# A nanobody against a DUF7673 domain-containing protein from Caulobacter

Target sequence: MCVIARDLNESDSAMPMDEETQIALSRLVALAMDDTGASKAAADFLLAWWNAGDLGGFDLTQLWLLDDLAAGDMIQVFAFVARNNVYPDVVMDRAEIEALVRRWRPDQALAD

Starting nanobody, numbered sequentially like the target: EVQLVESGGGLVQAGGSLRLSCVASGITISNNAIAWYRQPPGNERDWVATIVEEHIYYADSVKGRFTVSRDNAKNTLYLQMNSLEPEDTATYYCWDQINRIWGQGTLVTVSS

Computed backbone of the complex, before any changes:
């Protein structure tokens, strides 16, 4: 019974994203914070994963705006989404998601 | 066991410079995705910059004034902040995107 130190408060049901995919997601998140066509494509993809009903879907032709690295990152994250029924807040911080919403969907940001 | 500790914050006059440090333990900083966020008093935590492998991304509001660098021997990430403005006043946080760990933050106050 190693009940200790490790941190029983971690969600044991969370699907751990492997390191390579976590790096891909991190690059997409950083790209999405910029203000280019590729940034918009990355943001549209992430926000569709979060809440397509309220934030819009993802137009596949936006892949054409991405360089090979970014397109590969998106494909890798897409494969994770296809295999795992979790929303991005399991693998990203809510503050990251909220920053993307404020930047790209300001009318949908939670008005306070 | 992953831990991020920020330091280097303080009071500085507008136009001045500060260098923040984020010392990591439990991870190897060169193999990770780490970001700087900041939270102005009374506002939401917002993105500043991200380093992922060899790529570095900056928020528009800090481009040209802030520089991220790292010292792998010290397992430390730096944020060099130049030409500081009162609007840069905030608590600055490191964020490890892979392990989902925030540092405790370091306060930067920019006076006019």
């Amino acid at each position: 019974m190693c009940v200790i130190a490790r941190d029983l408060n971690e969600s044991d049901s969370a699907m751990p994203m492997d390191e390579e995919t976590q790096i891909a997601l991190s690059r997409l998140v950083a790209l999405a914070m910029d203000d280019t066509g590729a940034s918009k494509a990355a943001a549209d993809f992430l926000l569709a994963w979060w809440n397509a009903g309220d934030l819009g879907g993802f137009d596949l032709t936006q892949l054409w705006l991405l360089d090979d690295l970014a397109a590969g990152d998106m494909i890798q994250v897409f494969a994770f989404v296809a295999r795992n029924n979790v929303y991005p807040d399991v693998v990203m911080d809510r503050a990251e998601i909220e920053a993307l919403v404020r930047r790209w969907r300001p009318d949908q940001a939670l008005a306070d | 066991e992953v831990q991020l500790v920020e330091s280097g914050g303080g009071l500085v006059q507008a136009g001045g410079s500060l260098r923040l440090s984020c010392v990591a333990s439990g991870i190897t900083i060169s193999n990770n995705a780490i970001a700087w966020y900041r939270q102005p008093p009374g506002n939401e935590r917002d993105w500043v910059a991200t380093i992922v492998e060899e790529h570095i991304y900056y928020a528009d509001s800090v481009k040209g004034r802030f520089t991220v660098s790292r010292d792998n021997a010290k397992n430390t990430l730096y944020l060099q902040m130049n030409s500081l403005e009162p609007e840069d006043t905030a608590t600055y946080y490191c964020w490890d995107q892979i392990n989902r760990i925030w540092g405790q933050g370091t306060l930067v106050t920019v006076s006019s």

However plausible they seem, all the structures and binding effects here are computed, not measured.

## CDR2, CDR3 and the target helix around Ser26

Q: True or false: Asn32Ser, Gln97Arg and Ile98Thr together would cost the binder some of its binding.

A: True, predicted binding falls sharply, and the starting design remains the baseline. There, Gln97 lies against target Ser26 and hydrogen-bonds to target Glu96, Ile98 covers target Gln22 and Ile23, and Asn32 has no lasting contact. The variant has no reliable modelled position, so no single swap can be blamed.

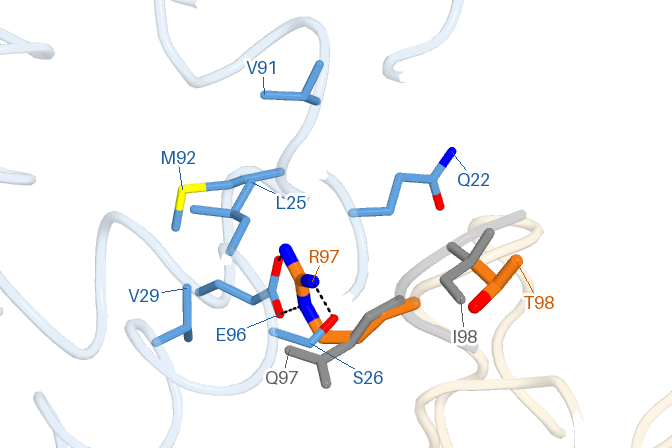
Gln97Arg and Ile98Thr near target Gln22, Ser26 and Glu96, with old side chains gray, new ones orange and target residues blue. Throughout, dashed lines are the polar contacts of just the one model drawn; only those that persist from model to model count as bonds in the text.

Q: Is Val52Ile, in CDR2, likely to strengthen binding?

A: No, it is predicted to weaken it, so valine stays. Both side chains rest on target Ser26 and Arg27, but binder Glu53 now loses target Ile23, and binder His55 loses target Leu69. The extra carbon may nudge the loop without gaining a partner.

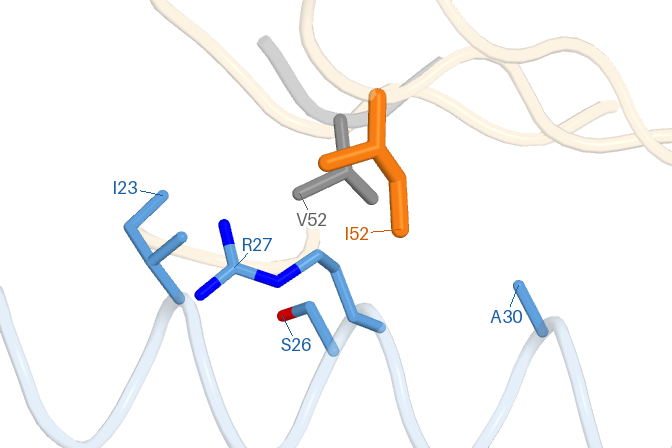
Val52Ile beside target Ile23, Ser26, Arg27 and Ala30.

Q: Does the Val52Phe, Ile98Phe and Arg100Gly variant still hold onto the target as well as before?

A: No, its predicted hold is much weaker, and it is dropped. Arg100 in CDR3 normally hydrogen-bonds to the backbone of target Asp89, Val90 and Met92, which glycine has no side chain to reach. Two bulky rings also arrive near target residues 22 to 27. Without a dependable docking, these effects cannot be separated.

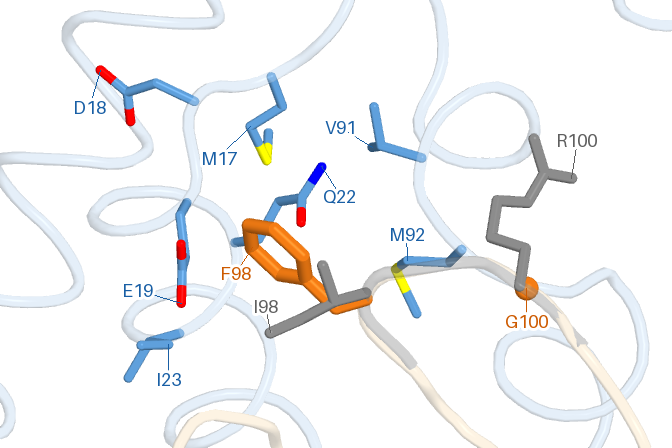
Ile98Phe and Arg100Gly laid onto the earlier design's pose, near target Gln22, Ile23, Val91 and Met92.

Q: Would Thr50Val, Val52His and Glu53Leu, all in CDR2, be considered an affinity-maturing change?

A: No, computed affinity erodes badly, so the baseline stands. In the baseline, Thr50 touches target Ala30, Val52 meets target Ser26 and Arg27, and Glu53 forms a salt bridge with that arginine. Leucine cannot pair with a charge, which may contribute, but the variant's placement is too uncertain to tell.

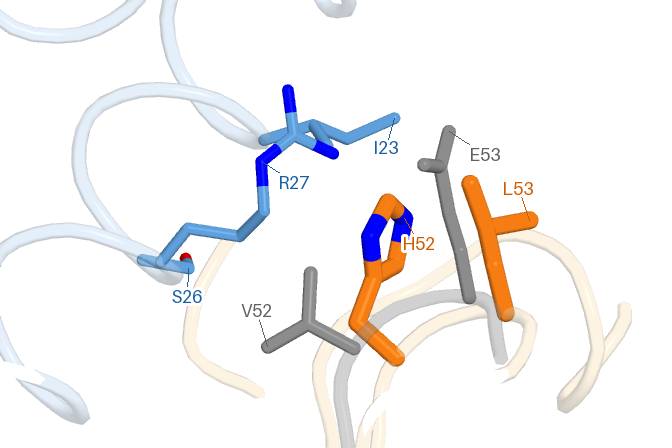
Val52His and Glu53Leu laid onto the earlier design's pose, beside target Ile23, Ser26 and Arg27.

Q: Does the binder bind the target better with Val52Phe, Ile56Thr and Gln97Arg?

A: Yes, better in the prediction, and all three enter the baseline. Arg97 turns glutamine's hydrogen bond with target Glu96 into a salt bridge. It also reaches target Leu25 and hydrogen-bonds to target Ser26 and the Val91 backbone. Phe52 keeps valine's partners, while position 56 stays out of steady contact.

Elsewhere, binder Tyr37, Asp46 and Tyr57 gain packing against target Ala95, Arg102 and Asp34, respectively, while Thr50, Glu53 and His55 lose some. Arginine's long, charged side chain looks well suited, but this design alone cannot assign credit.

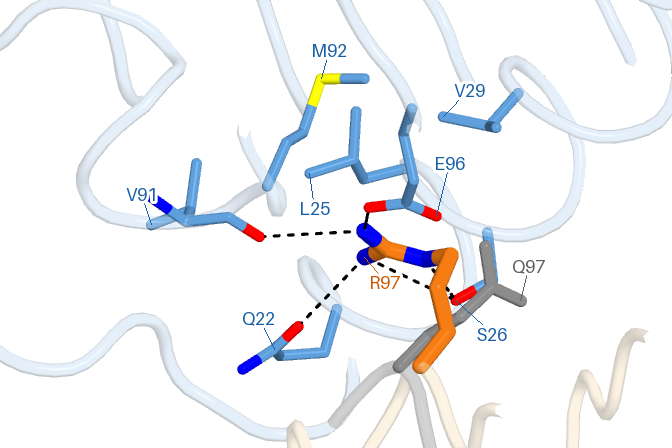
Gln97Arg among target Leu25, Ser26, Val91 and Glu96.

## Binder positions 52 and 97

Q: True or false: Phe52Val, Arg97Gln and Ile98Thr would cost the binder some of its binding.

A: True, much predicted binding is lost, and none is kept. Gln97 only touches target Ser26, without arginine's salt bridge or hydrogen bonds. Val52 retains target Arg27 but loses Ser26, and Thr98 merely grazes target Met15 and Gln22. The interface thins at all three positions.

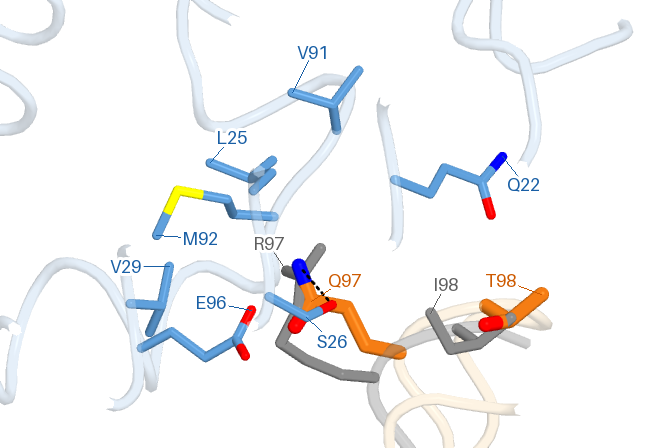
Arg97Gln and Ile98Thr near target Gln22, Ser26, Val91 and Glu96.

Q: Is Phe52Leu likely to strengthen binding?

A: No, it probably weakens it, by the prediction, and phenylalanine stays. Leucine still meets target Arg27 but no longer Ser26. This lone swap suggests that a broad, flat ring covers the helix surface better than a branched chain.

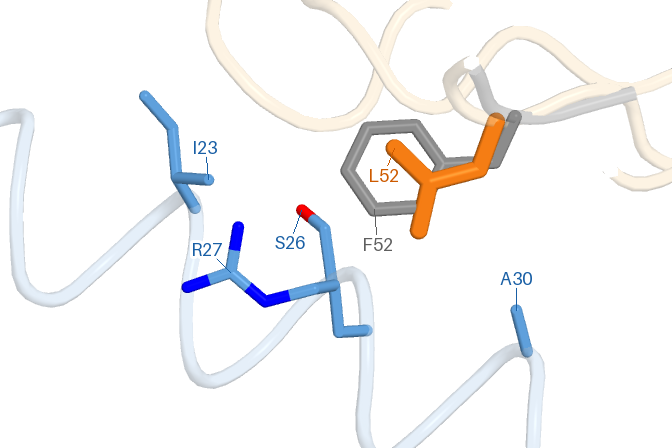
Phe52Leu beside target Ile23, Ser26, Arg27 and Ala30.

Q: Does the Arg97Val variant still hold onto the target as well as before?

A: No, it is predicted to hold far less well, so arginine remains. No convincing complex emerges. Short, nonpolar valine can supply neither the salt bridge to target Glu96 nor the hydrogen bonds to target Ser26 and Val91, which likely explains the loss.

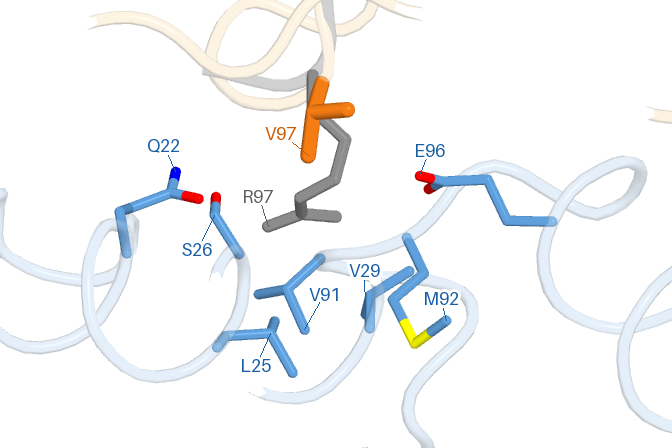
Arg97Val laid onto the earlier design's pose, near target Ser26, Val91 and Glu96.

Q: Would Phe52His with Tyr57Asn be considered an affinity-maturing change?

A: No, modelled affinity drops steeply, and both are discarded. The baseline's two CDR2 rings cover target Ser26, Arg27, Ala30 and Asp34. Smaller, more polar replacements may leave that stretch poorly covered, though the variant settles into no trustworthy arrangement that could confirm this.

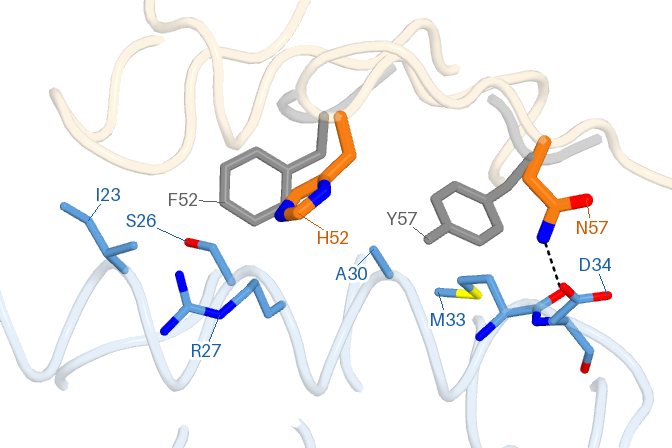
Phe52His and Tyr57Asn near target Ser26, Arg27, Ala30 and Asp34.

## CDR1 and the CDR3 contacts with target Glu96

Q: Does the binder bind the target better with Asn31Asp?

A: No, predicted binding is about the same, and the baseline is unchanged. Neither residue at this CDR1 position makes steady contact, so the added negative charge probably has little to act on.

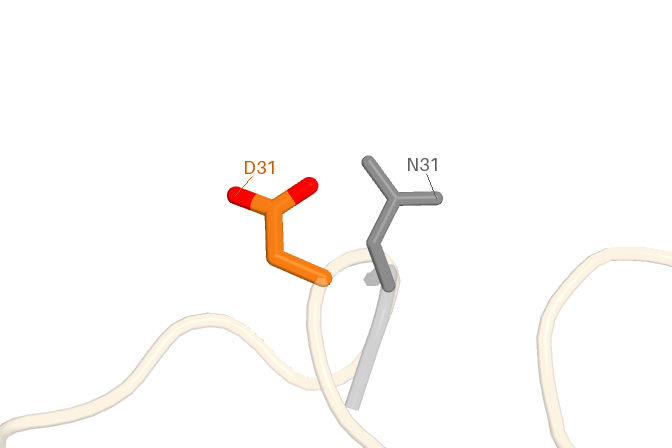
Asn31Asp, with no target residue close enough to draw.

Q: True or false: Tyr57Leu, Trp95Asn and Arg97Gln would cost the binder some of its binding.

A: True, the predicted loss is large, and the design is set aside. Binder Trp95 normally lies against target Asp93 and Glu96 and hydrogen-bonds to the latter. These swaps replace both it and Arg97, Glu96's salt-bridge partner, and remove the ring over target Ala30 and Asp34. With no reliable placement, their shares remain unknown.

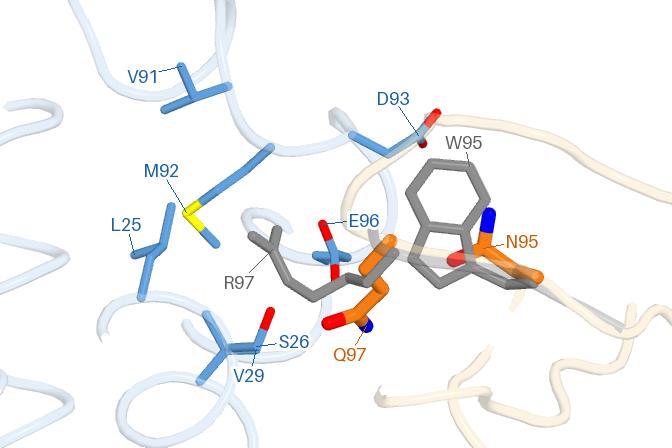
Arg97Gln and Trp95Asn laid onto the earlier design's pose, near target Ser26, Asp93 and Glu96.

Q: Is Arg97Leu likely to strengthen binding?

A: No, it is expected to weaken it greatly, so Arg97 stays. Leucine reaches farther than valine, yet again no clear docking results. Nonpolar bulk apparently cannot replace arginine's bonds to target Ser26, Val91 and Glu96.

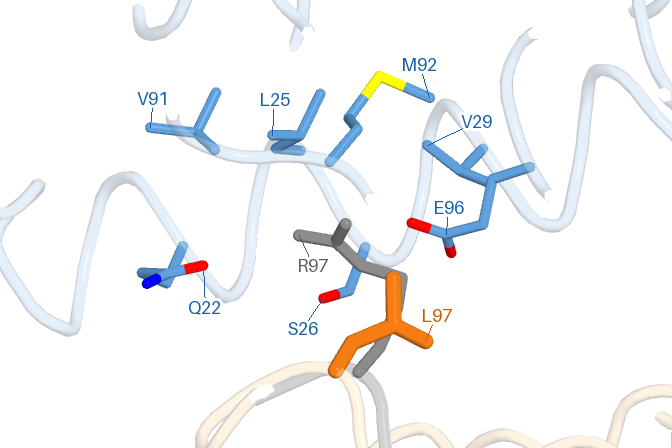
Arg97Leu laid onto the earlier design's pose, near target Leu25, Ser26, Val91 and Glu96.

Q: Does the Arg97His variant still hold onto the target as well as before?

A: No, its modelled grip is much weaker, and it is not kept. Histidine does hydrogen-bond to target Gln22 and Glu96 and nestles against Leu25, Ser26 and Met92. However, the salt bridge and the hydrogen bonds to target Ser26 and Val91 disappear, and binder Phe52 loses Ser26. Being shorter and mostly uncharged, histidine seems a poor substitute despite its many contacts.

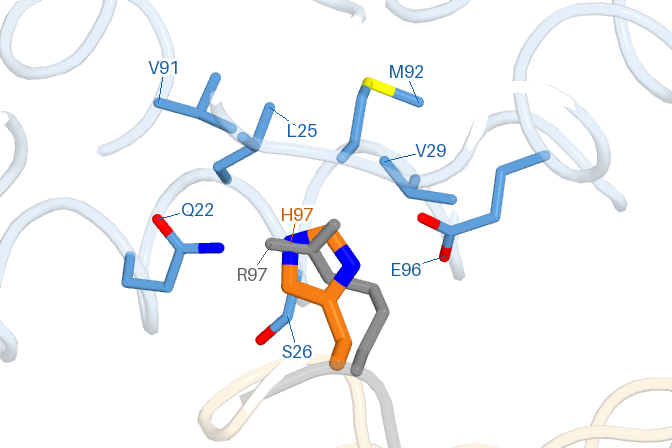
Arg97His among target Gln22, Leu25, Ser26, Met92 and Glu96.

Q: Would Asn32Ser be considered an affinity-maturing change?

A: Yes, it improves predicted affinity and joins the baseline. Neither side chain at this CDR1 position steadily touches the target, although binder Glu53 gains packing against target Arg27. Serine may let the neighboring loop settle differently, but direct contacts do not explain the gain.

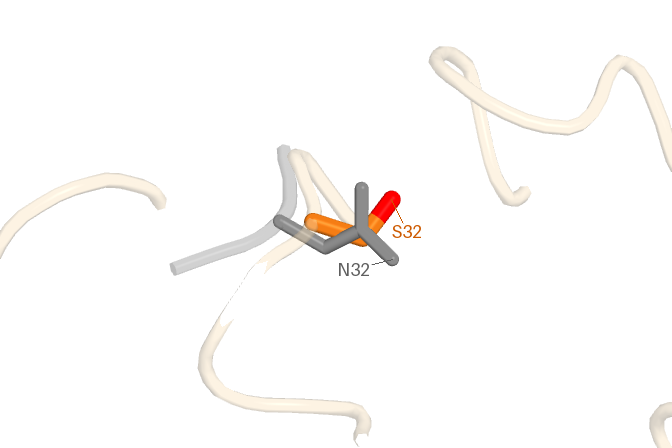
Asn32Ser, with no target residue near enough to be shown.

## Loop contacts with the target helices

Q: Does the binder bind the target better with Arg97Val and Ile98Thr?

A: No, far worse in the prediction, so neither is adopted. The complex cannot be placed with confidence. Ile98 contributes only a contact with target Gln22, whereas Arg97 holds its polar network and now also touches target Val29. Since Arg97Val alone was already damaging, this says little about threonine.

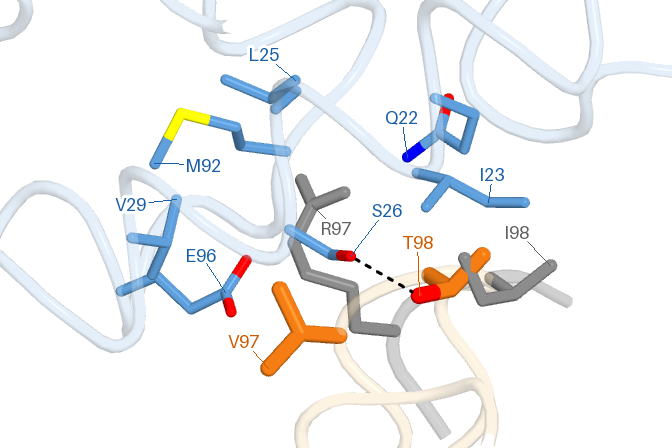
Arg97Val and Ile98Thr near target Gln22, Ser26, Val29 and Glu96.

Q: True or false: Phe52Leu with Trp95Arg would cost the binder some of its binding.

A: True, predicted binding suffers heavily, and the baseline holds. Arg95 makes a salt bridge with target Asp93 but gives up tryptophan's packing and its hydrogen bond to target Glu96. The framework contacts shift too: binder Tyr37 moves from target Glu96 to Asp93, and binder Arg45 and Asp46 lose contacts with target Arg102. Leu52 touches both target Ser26 and Arg27 this time, but it was unfavorable alone, so the blame may be shared.

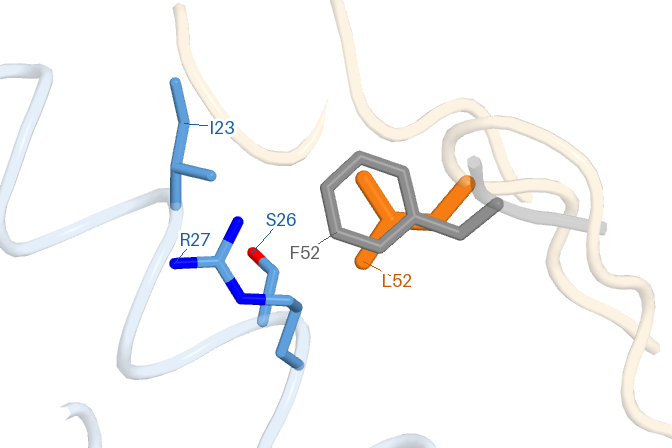
Phe52Leu beside target Ile23, Ser26 and Arg27.

Q: Is combining Tyr57Phe, Trp95Tyr and Arg97Lys likely to strengthen binding?

A: No, it is predicted to weaken it severely, and all three are dropped. Each swap looks conservative, yet no credible docking survives. Lysine keeps the charge but lacks arginine's flat, branched tip for bonding to target Ser26, Val91 and Glu96 at once. Tyr95 offers target Asp93 and Glu96 a smaller ring, and Phe57 lacks a hydroxyl. Any of these could matter.

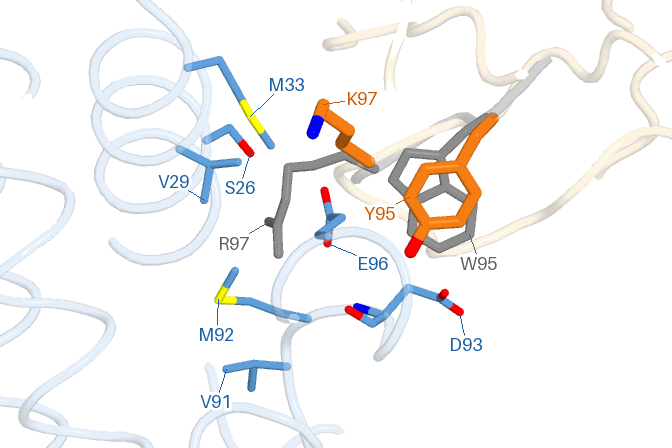
Arg97Lys and Trp95Tyr laid onto the earlier design's pose, near target Ser26, Val91, Asp93 and Glu96.

Q: Does the Ser30Glu and Ile98Thr variant still hold onto the target as well as before?

A: Yes, and it is predicted to hold even better, so both are carried forward. Position 30 in CDR1 has no steady contact either way, and Thr98 gives up isoleucine's contact with target Gln22. The contacts do not explain the improvement, and neither swap can be credited alone.

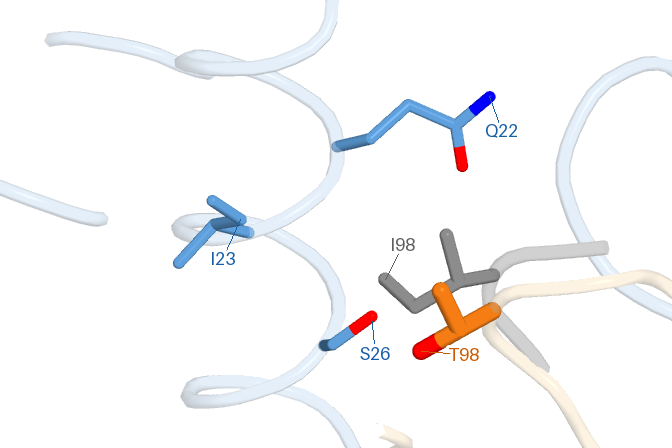
Ile98Thr near target Gln22, Ile23 and Ser26.

## The whole interface

That design is the best overall, predicted to bind far better than the start and with a confidently modelled interface. It carries Ser30Glu, Asn32Ser, Val52Phe, Ile56Thr, Gln97Arg and Ile98Thr.

Final sequence: EVQLVESGGGLVQAGGSLRLSCVASGITIENSAIAWYRQPPGNERDWVATIFEEHTYYADSVKGRFTVSRDNAKNTLYLQMNSLEPEDTATYYCWDRTNRIWGQGTLVTVSS

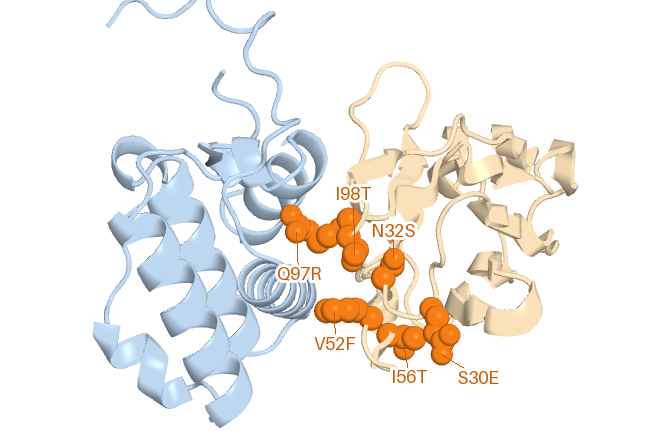
The final complex, with the target pale blue, the binder pale orange and side chains that differ from the start as orange spheres.

The predictions most clearly favor arginine at binder position 97, where one long, charged side chain links target Ser26, the Val91 backbone and Glu96. At position 52 they favor phenylalanine against target Ser26 and Arg27.

They also support keeping binder Glu53 paired with target Arg27, Tyr57 over Ala30 and Asp34, Trp95 against Asp93 and Glu96, and Arg100 bonded to the Val90 backbone, though these were only changed in combination. The binder's framework adds untested contacts, including Trp47 on target Met33, Trp102 on Asp93, and salt bridges from Asp46, Asp60 and Lys63 to target Arg102, Arg103 and Asp35, respectively.

The modelled gains include polar residues at binder positions 30, 32, 56 and 98, outside steady contact, with only Ser32 shown to help alone. What the predictions disfavor is valine, leucine or histidine at 97, isoleucine or leucine at 52, and replacing several of the anchoring aromatic and charged side chains at once.